A phenylalanine in a loop of the target, a CxxC-x17-CxxC domain-containing protein, offers its ring to the strands of a 94-residue minibinder. Elsewhere, the binder's helices meet further aromatic rings, and its acidic side chains face a stretch rich in arginine.

Target sequence: MVFSDKTLVCRDCGGEFVFTAGEQEFYAEKGFENEPSRCPECRRSRRQQNNSRARAPRERKMYEVVCDQCGQMTSVPFQPNGSRPVYCPDCYRSKRRDSWG

Starting binder: SPSSFEMILNIIDDHDNVEYEGDIAIIKDGNVSIIIEFNEEKEEIAEVLAKDPETGKAIYYTSEIPYYDEEVYKSLSSEGKKILDLVVDFIKNQ

The predicted pose of the binder on its target:
């Protein structure tokens, strides 16, 4: 359970980077067995590059659905197929409170 | 040291099959798309959707509206399950 900094090689740029002891502890705690394949700079660059080019509408298809408990309309980003109930926020919040009550 | 949010984004950013649309990360895990909406400035994750377009089944989690189809979870790779669990746990505790 003792970790020490480990030097890895980035698969995108070929540069060396450090997989810190703290990162290793986080991976182990969360059950990730793999090591990072990319350096922090290449990881960040992938996200930032997409963000600067992404003028995409904030739109994604939203589906209006009827709450299976109260009958009010709510909205979800997937089309329910009827196999599971869908609840609005108010009804879900009530269920959570009852569960902790 | 990095926050839990930064650690989660680092794991997402390292994924071989991740793409971004603004503040939305899209990870392809087989037929399932894991779609994560985040706010980098606030270090928040607003929601996660894991959707299988072939079956129409989904897992959707926000602090307000959970929807959970276990068949989607079962179809995820080991890594996909861990990412989904990590993100859901973060949303619950932020």

Every structure and binding effect described here is predicted by computation, not measured. Edits are always in the binder, and each variant is compared with the template, the best design so far.

## Variant 1

Q: Binder Phe38, in strand 3, grazes target Arg47, while Glu70 in helix 2 has no steady target contact. What do F38W and E70Q do?

A: Predicted affinity is about the same, so the template stays. Trp38 packs on target Arg47, and Gln70 brushes target Arg84. A broad ring suits arginine's flat guanidinium group, but the added contact brings no net benefit in this pairing.

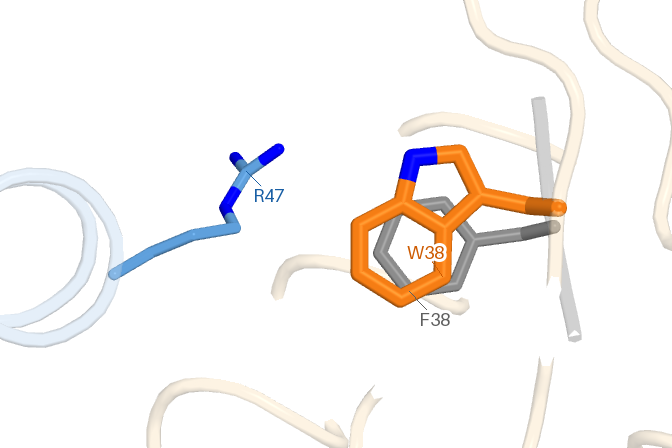
F38W beside target Arg47, with the old side chain gray, the new one orange and the target blue. Each close-up shows one of several predicted models, with close polar atoms joined by dashes; only those that persist from model to model count as bonds in the text.

## Variant 2

Q: Binder Glu37 in strand 3 forms a salt bridge with target Arg60, and Ile65 in strand 6 packs on target Pro89. How does E37D with I65Y fare?

A: The predicted effect is neutral, and neither edit is kept. The shorter Asp37 loses the bridge, while Tyr65 lies against target Val76, Tyr87 and Tyr92. Either the changes offset each other or neither matters much.

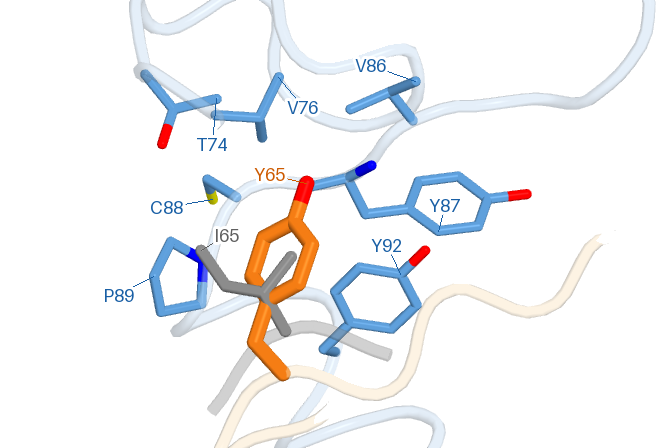
I65Y with target Val76, Tyr87, Pro89 and Tyr92.

## Variant 3

Q: Binder loop residue Asp23 has no steady contact, and Leu49 in strand 4 rests on target Pro77 and Phe78. What follows from D23L and L49F?

A: The variant ties with the template in silico and is set aside. Leu23 stays clear of the target, and Phe49 meets the same partners as leucine. This nonpolar patch seems to accept either side chain.

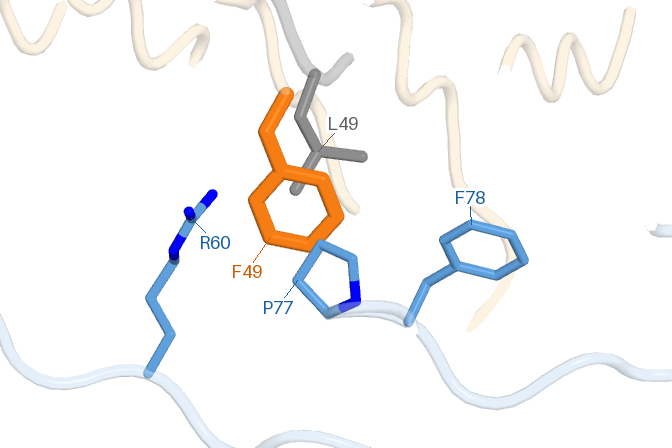
L49F next to target Pro77 and Phe78.

## Variant 4

Q: Binder Pro66 in strand 6 packs on target Tyr92, and Glu71 in helix 2 has no steady contact. What happens with P66V and E71R?

A: Predicted affinity is higher, and this variant becomes the template. Val66 forms a backbone-to-backbone hydrogen bond with target Tyr87 and packs on Pro89 and Tyr92. Arg71 hydrogen-bonds to target Ser83, despite the like charge of Arg84 nearby. Binder Tyr61 also gains a bond to the backbone of target Trp100. Proline lacks an amide hydrogen, so replacing it plausibly lets the strand pair with the target, though the two edits are not tested apart.

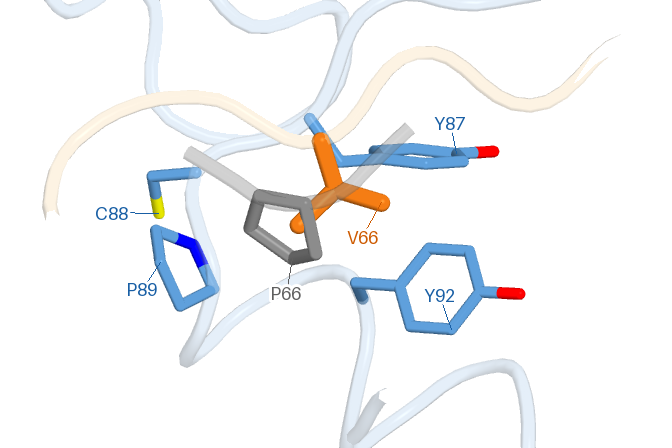
P66V with target Tyr87, Pro89 and Tyr92.

## Variant 5

Q: Binder Val66 now touches target Tyr87, Pro89 and Tyr92, and its strand neighbor Tyr68 packs on target Arg96 and Trp100. What is the effect of V66M and Y68D?

A: This pair is computed to be unfavorable and is dropped. Met66 keeps the backbone bond but leaves Pro89. Asp68 bonds through its backbone to target Arg84 and gives up the tyrosine's packing, while binder Tyr61 loses its bond to Trp100. Reduced cover of these target rings is a likely cause.

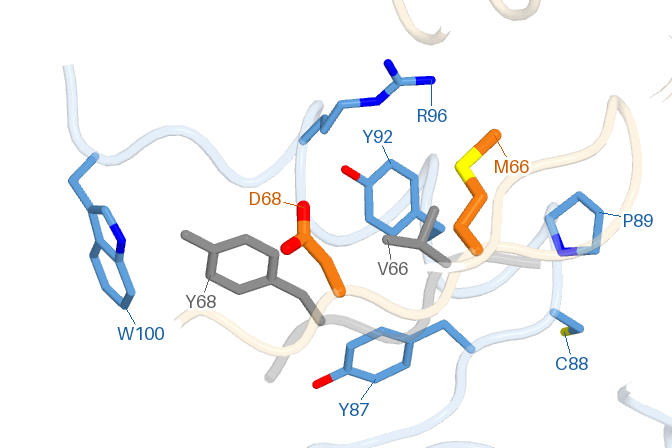
V66M and Y68D with target Tyr87, Pro89, Tyr92, Arg96 and Trp100.

## Variant 6

Q: Binder loop residue Glu40 forms a salt bridge with target Arg47. Tyr61 in strand 5 packs on target Trp100 and bonds to its backbone. How do E40K and Y61H compare?

A: The variant underperforms in silico, leaving the template in place. Lys40 only skims Arg47, His61 has no steady contact, and binder Ile59, Tyr68 and Tyr73 come away from Trp100. Both the reversed charge beside an arginine and the released tryptophan could contribute.

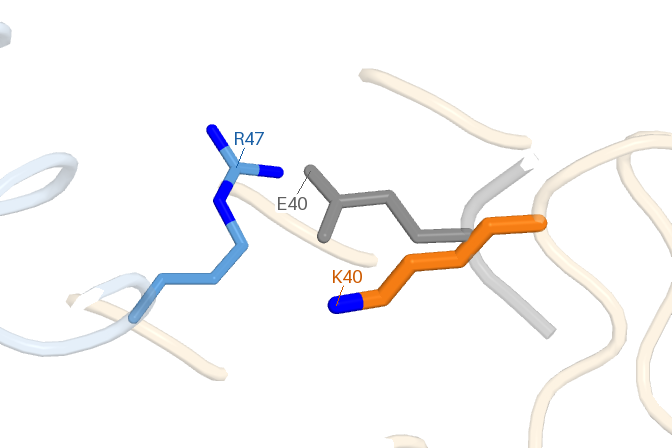
E40K near target Arg47.

## Variant 7

Q: Binder Tyr60 in strand 5 lies on target Val76, Pro77 and Phe78. Lys92 in helix 3 hydrogen-bonds to the backbone of target Ser99 and Gly101. What do Y60F and K92N bring?

A: The predicted effect is negative, so both are discarded. Phe60 preserves the packing, but Asn92 merely brushes target Arg93, and binder Ile59 and Tyr61 lose Trp100. Asparagine may be too short to hold the target's tail as lysine does, although the missing hydroxyl at 60 cannot be ruled out.

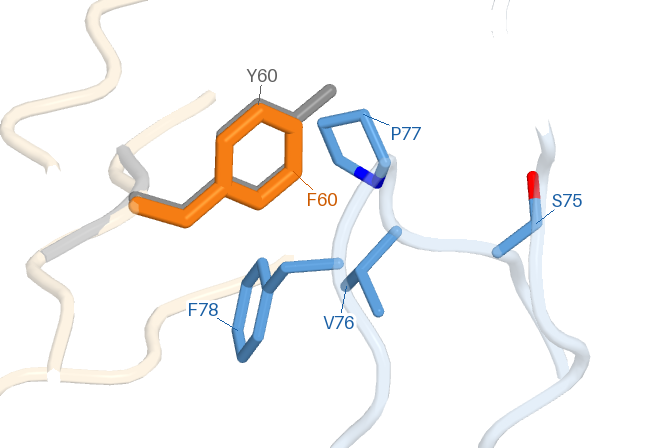
Y60F against target Val76, Pro77 and Phe78.

## Variant 8

Q: Binder Leu9 in helix 1 packs on target Arg47, and Thr62 in strand 5 grazes target Pro89. Where do L9Q and T62S lead?

A: The variant is superior by the score and takes over as the template. Gln9 makes only glancing contact with Arg47, as does Ser62 with Pro89. Nearby, binder Glu64 gains packing and a hydrogen bond with target Thr74, and binder Ile65 reaches target Val65. The edited residues' own contacts do not explain the gain; a small resettling of the strands might.

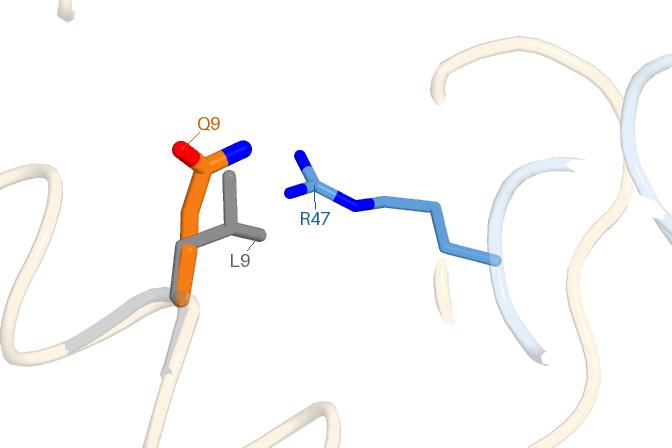
L9Q beside target Arg47.

## Variant 9

Q: Binder Asp14 in helix 1 packs on target Pro36, Ser37 and Arg43, bonds to the backbone of Ser37 and Arg38, and forms a salt bridge with Arg38. Ile65 packs on target Val65, Thr74, Val76 and Val86. What about D14K with I65V?

A: Predicted affinity is far lower, and the template stands. Lys14 turns to target Tyr27 and Asn34, while Val65 of the binder retains only Val76. A cation is poorly suited to a site that holds a carboxylate, which probably matters alongside the thinner packing at 65.

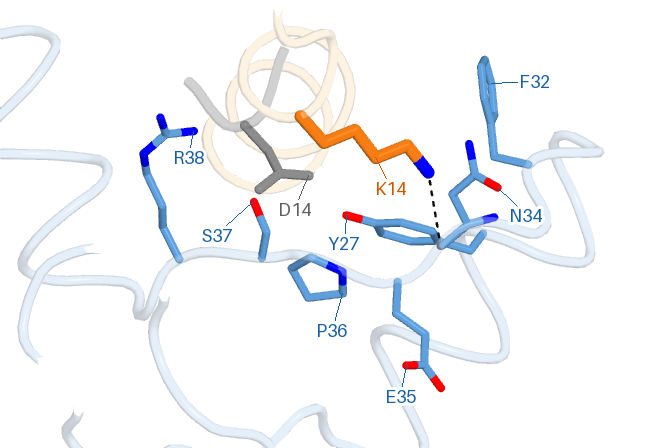
D14K with target Tyr27, Asn34, Pro36, Ser37 and Arg38.

## Variant 10

Q: Binder Ile65 occupies that same patch, and Lys82 in helix 3 packs on target Gly31 and Phe32, bonding to the Gly31 backbone. What results from I65L and K82E?

A: The score shows no real change, and the edits are not adopted. Leu65 keeps isoleucine's partners and adds target Tyr87. Glu82 still packs on Phe32 and bonds to the backbone of target Glu33, close to its like charge. Both positions appear to allow some latitude.

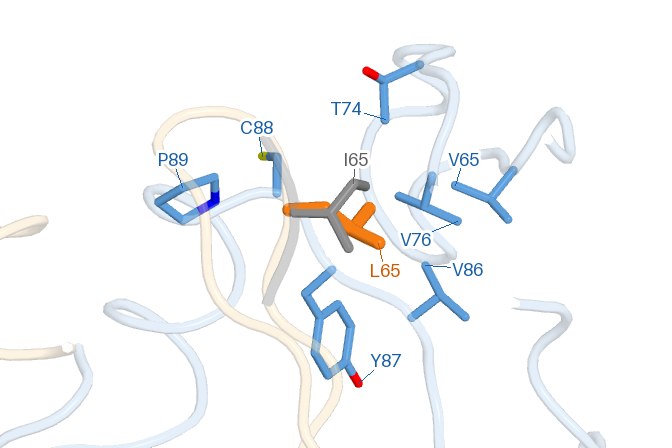
I65L among target Val65, Thr74, Val76, Val86 and Tyr87.

## Variant 11

Q: Binder Asp13 in helix 1 packs on target Arg43, forms a salt bridge with Arg47 and bonds through its backbone to Arg46. Leu86 in helix 3 rests on target Phe26, Lys30 and Phe32. How do D13N and L86Q perform?

A: Together they are inferior by the score and are left behind. Asn13 keeps Arg43 and Arg46 but loses Arg47. Gln86 bonds to the Lys30 backbone and leaves Phe26. The cost could lie in the lost charge or in placing a polar amide against an aromatic patch.

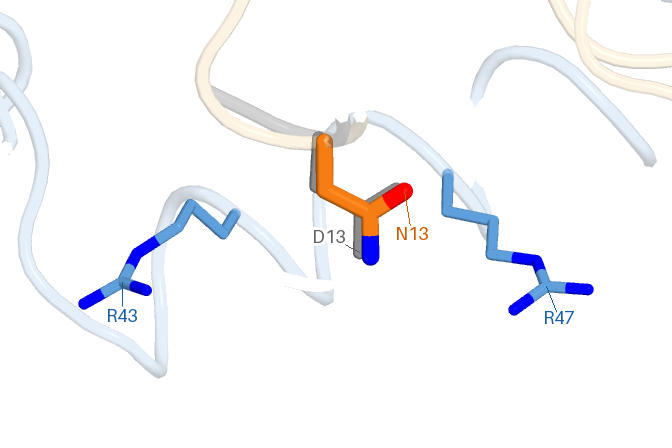
D13N with target Arg43 and Arg47.

## Variant 12

Q: Binder loop residue His15 bonds through its backbone to target Arg46. Glu47 in strand 4 forms a salt bridge with target Arg60 and packs on Pro77. What do H15D and E47Y change?

A: Predicted affinity holds level, so the template is retained. Asp15 keeps the backbone bond, which needs no particular side chain. Tyr47 hydrogen-bonds to Arg60 and still packs on Pro77, suggesting that a neutral polar group can stand in for the acid.

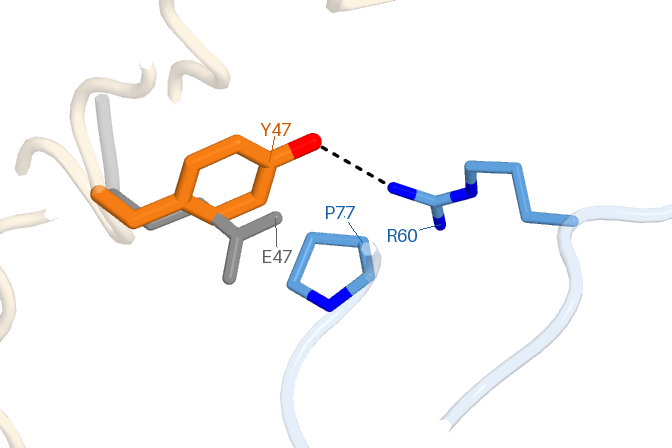
E47Y with target Arg60 and Pro77.

## Variant 13

Q: Binder Met7 in helix 1 packs on target Glu23 and Phe26, and Asp85 in helix 3 grazes target Trp100. What comes of M7L and D85W?

A: The pair is computed to be neutral and goes no further. Leu7 keeps Phe26 but not Glu23, and Trp85 packs on target Ser99 and Trp100. Leucine seems adequate against the phenylalanine, and the extra ring at the tail yields no net gain.

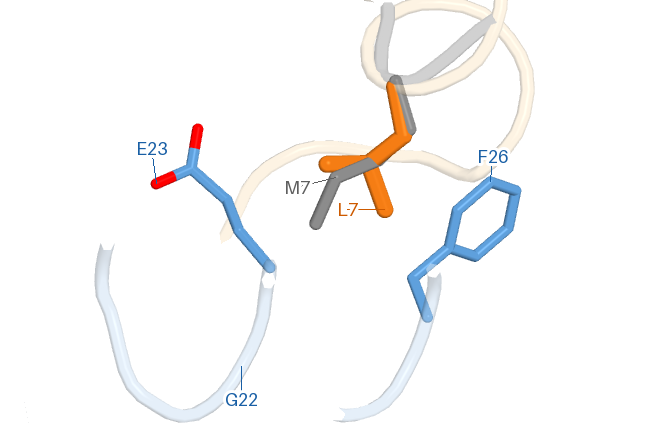
M7L near target Glu23 and Phe26.

## Variant 14

Q: Binder loop residue Gly22 lightly touches target Asn51 and Ala54, and Ser62 grazes target Pro89. What is predicted for G22S and S62Y?

A: The variant underperforms by a wide margin in silico and is rejected. Ser22 brushes Asn51, and Tyr62 has no steady contact. Binder Leu49 leaves target Phe78, Ile59 leaves Trp100, and Glu64 loses its bond to Thr74. A bulky ring at 62 may displace the sheet, or the loop may need glycine's flexibility.

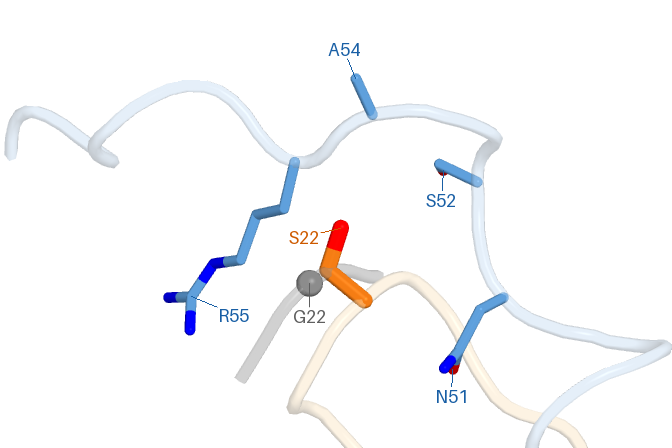
G22S beside target Asn51 and Ala54.

## Variant 15

Q: Binder Ser4 in helix 1 skims target Phe26, and Glu21 in strand 1 skims target Arg58. How do S4W and E21W turn out?

A: The variant is on a par with the template by the score and is not kept. Trp4 packs on target Phe26 and Lys30, and Trp21 on Ala54. Binder Asp14 loses its salt bridge to target Arg38, which may offset the added packing.

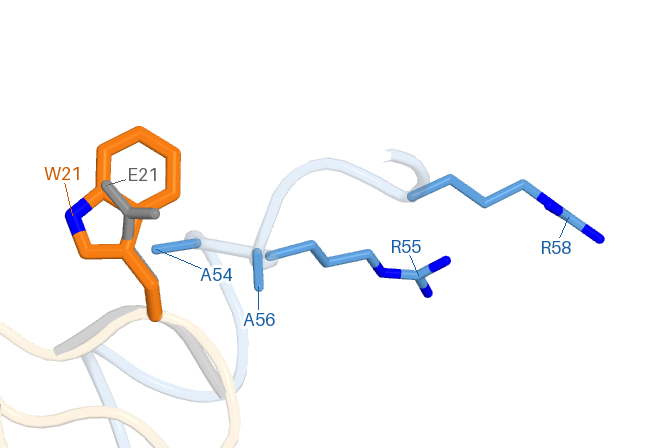
E21W with target Ala54 and Arg58.

## Variant 16

Q: Binder Asp14 sits against target Pro36, Ser37, Arg38 and Arg43, and Lys82 against target Gly31 and Phe32. What do D14G and K82F do?

A: They are computed to be unfavorable, and the template remains. Gly14 has no steady contact, while Phe82 packs on target Lys30 and Phe32. Binder His15 loses its bond to target Arg46, and Asp16 its salt bridges to Arg11 and Arg38. Removing the aspartate plausibly loosens the adjoining loop.

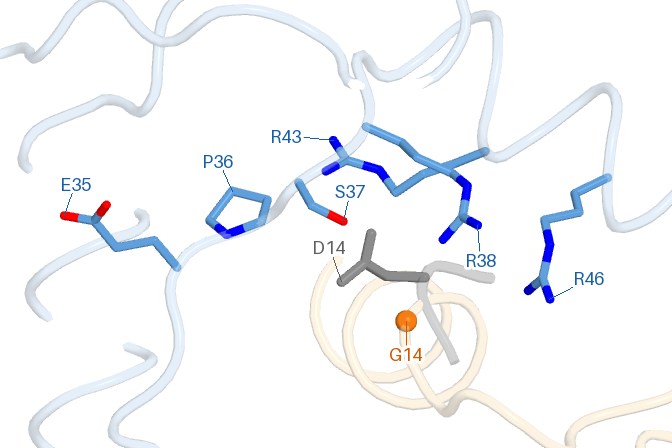
D14G with target Pro36, Ser37, Arg38, Arg43 and Arg46.

## Variant 17

Q: Binder Asp13 contacts target Arg43 and Arg46 and pairs its charge with Arg47, while Asp85 grazes target Trp100. What follows D13S and D85E?

A: The predicted effect is negligible, and neither edit carries forward. Ser13 keeps the packing and backbone bond without the salt bridge, and Glu85 has no steady contact. The charge at 13 looks dispensable, which points toward L86Q as the liability in variant 11 without proving it.

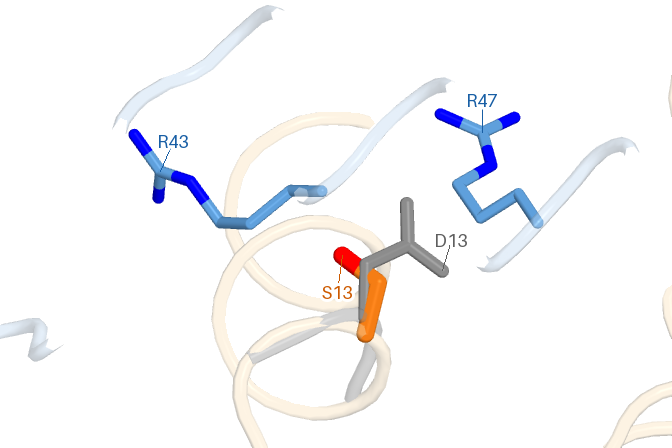
D13S with target Arg43 and Arg47.

## Variant 18

Q: Binder Asp14 bonds to the backbone of target Ser37 and Arg38, and Leu49 packs on target Phe78. How do D14V and L49I fare?

A: The predicted effect is strongly negative, so the template is unchanged. Val14 packs on target Asn34 and Pro36, with no side-chain group able to hydrogen-bond, and Ile49 loses Phe78. Every replacement of Asp14 accompanies a decline, suggesting that its fit is specific, though each comes with another edit.

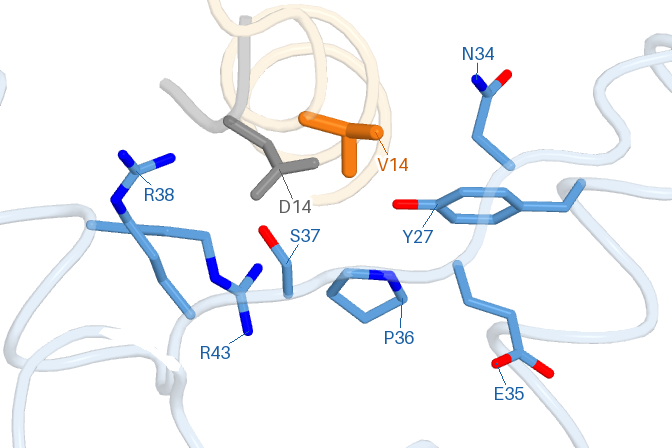
D14V with target Asn34, Pro36, Ser37, Arg38 and Arg43.

## The resulting design

The best design is variant 8, carrying L9Q, T62S, P66V and E71R. It is far superior to the start by the score, and its interface is predicted with confidence.

Final binder: SPSSFEMIQNIIDDHDNVEYEGDIAIIKDGNVSIIIEFNEEKEEIAEVLAKDPETGKAIYYSSEIVYYDERVYKSLSSEGKKILDLVVDFIKNQ

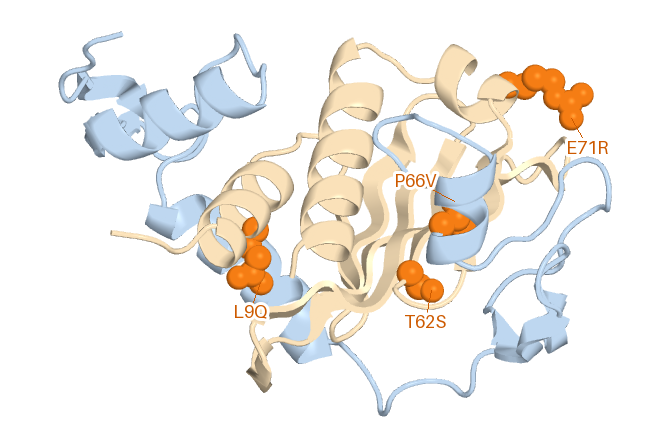
The final complex, with the target pale blue, the binder pale orange and side chains that differ from the start as orange spheres.

## What this target wants

The predictions favor an aspartate at binder position 14, bonded to the backbone of target Ser37 and Arg38, with acids at 16 and 40 facing nearby arginines. They also favor a strand that pairs with target Tyr87, using valine rather than proline at 66, beside isoleucine or leucine at 65.

The target's rings are best covered in these models. Binder Met7, Ile11 and Leu86 meet the patch around target Phe26 and Phe32, and binder Leu49, Tyr60 and Tyr67 meet Phe78. Binder Ile59, Tyr61 and Tyr68 pack on target Trp100, while binder Lys92 holds the neighboring backbone.

Since the edits come in pairs, the cautions are inferences. The predictions disfavor replacing Asp14, reversing the charge at 40, making 86 polar, shortening the side chains that hold the target's tail, and adding bulk at 22 and 62 together. Extra tryptophans at the rim bring no computed advantage, and the salt bridges from positions 13, 37 and 47 each appear expendable.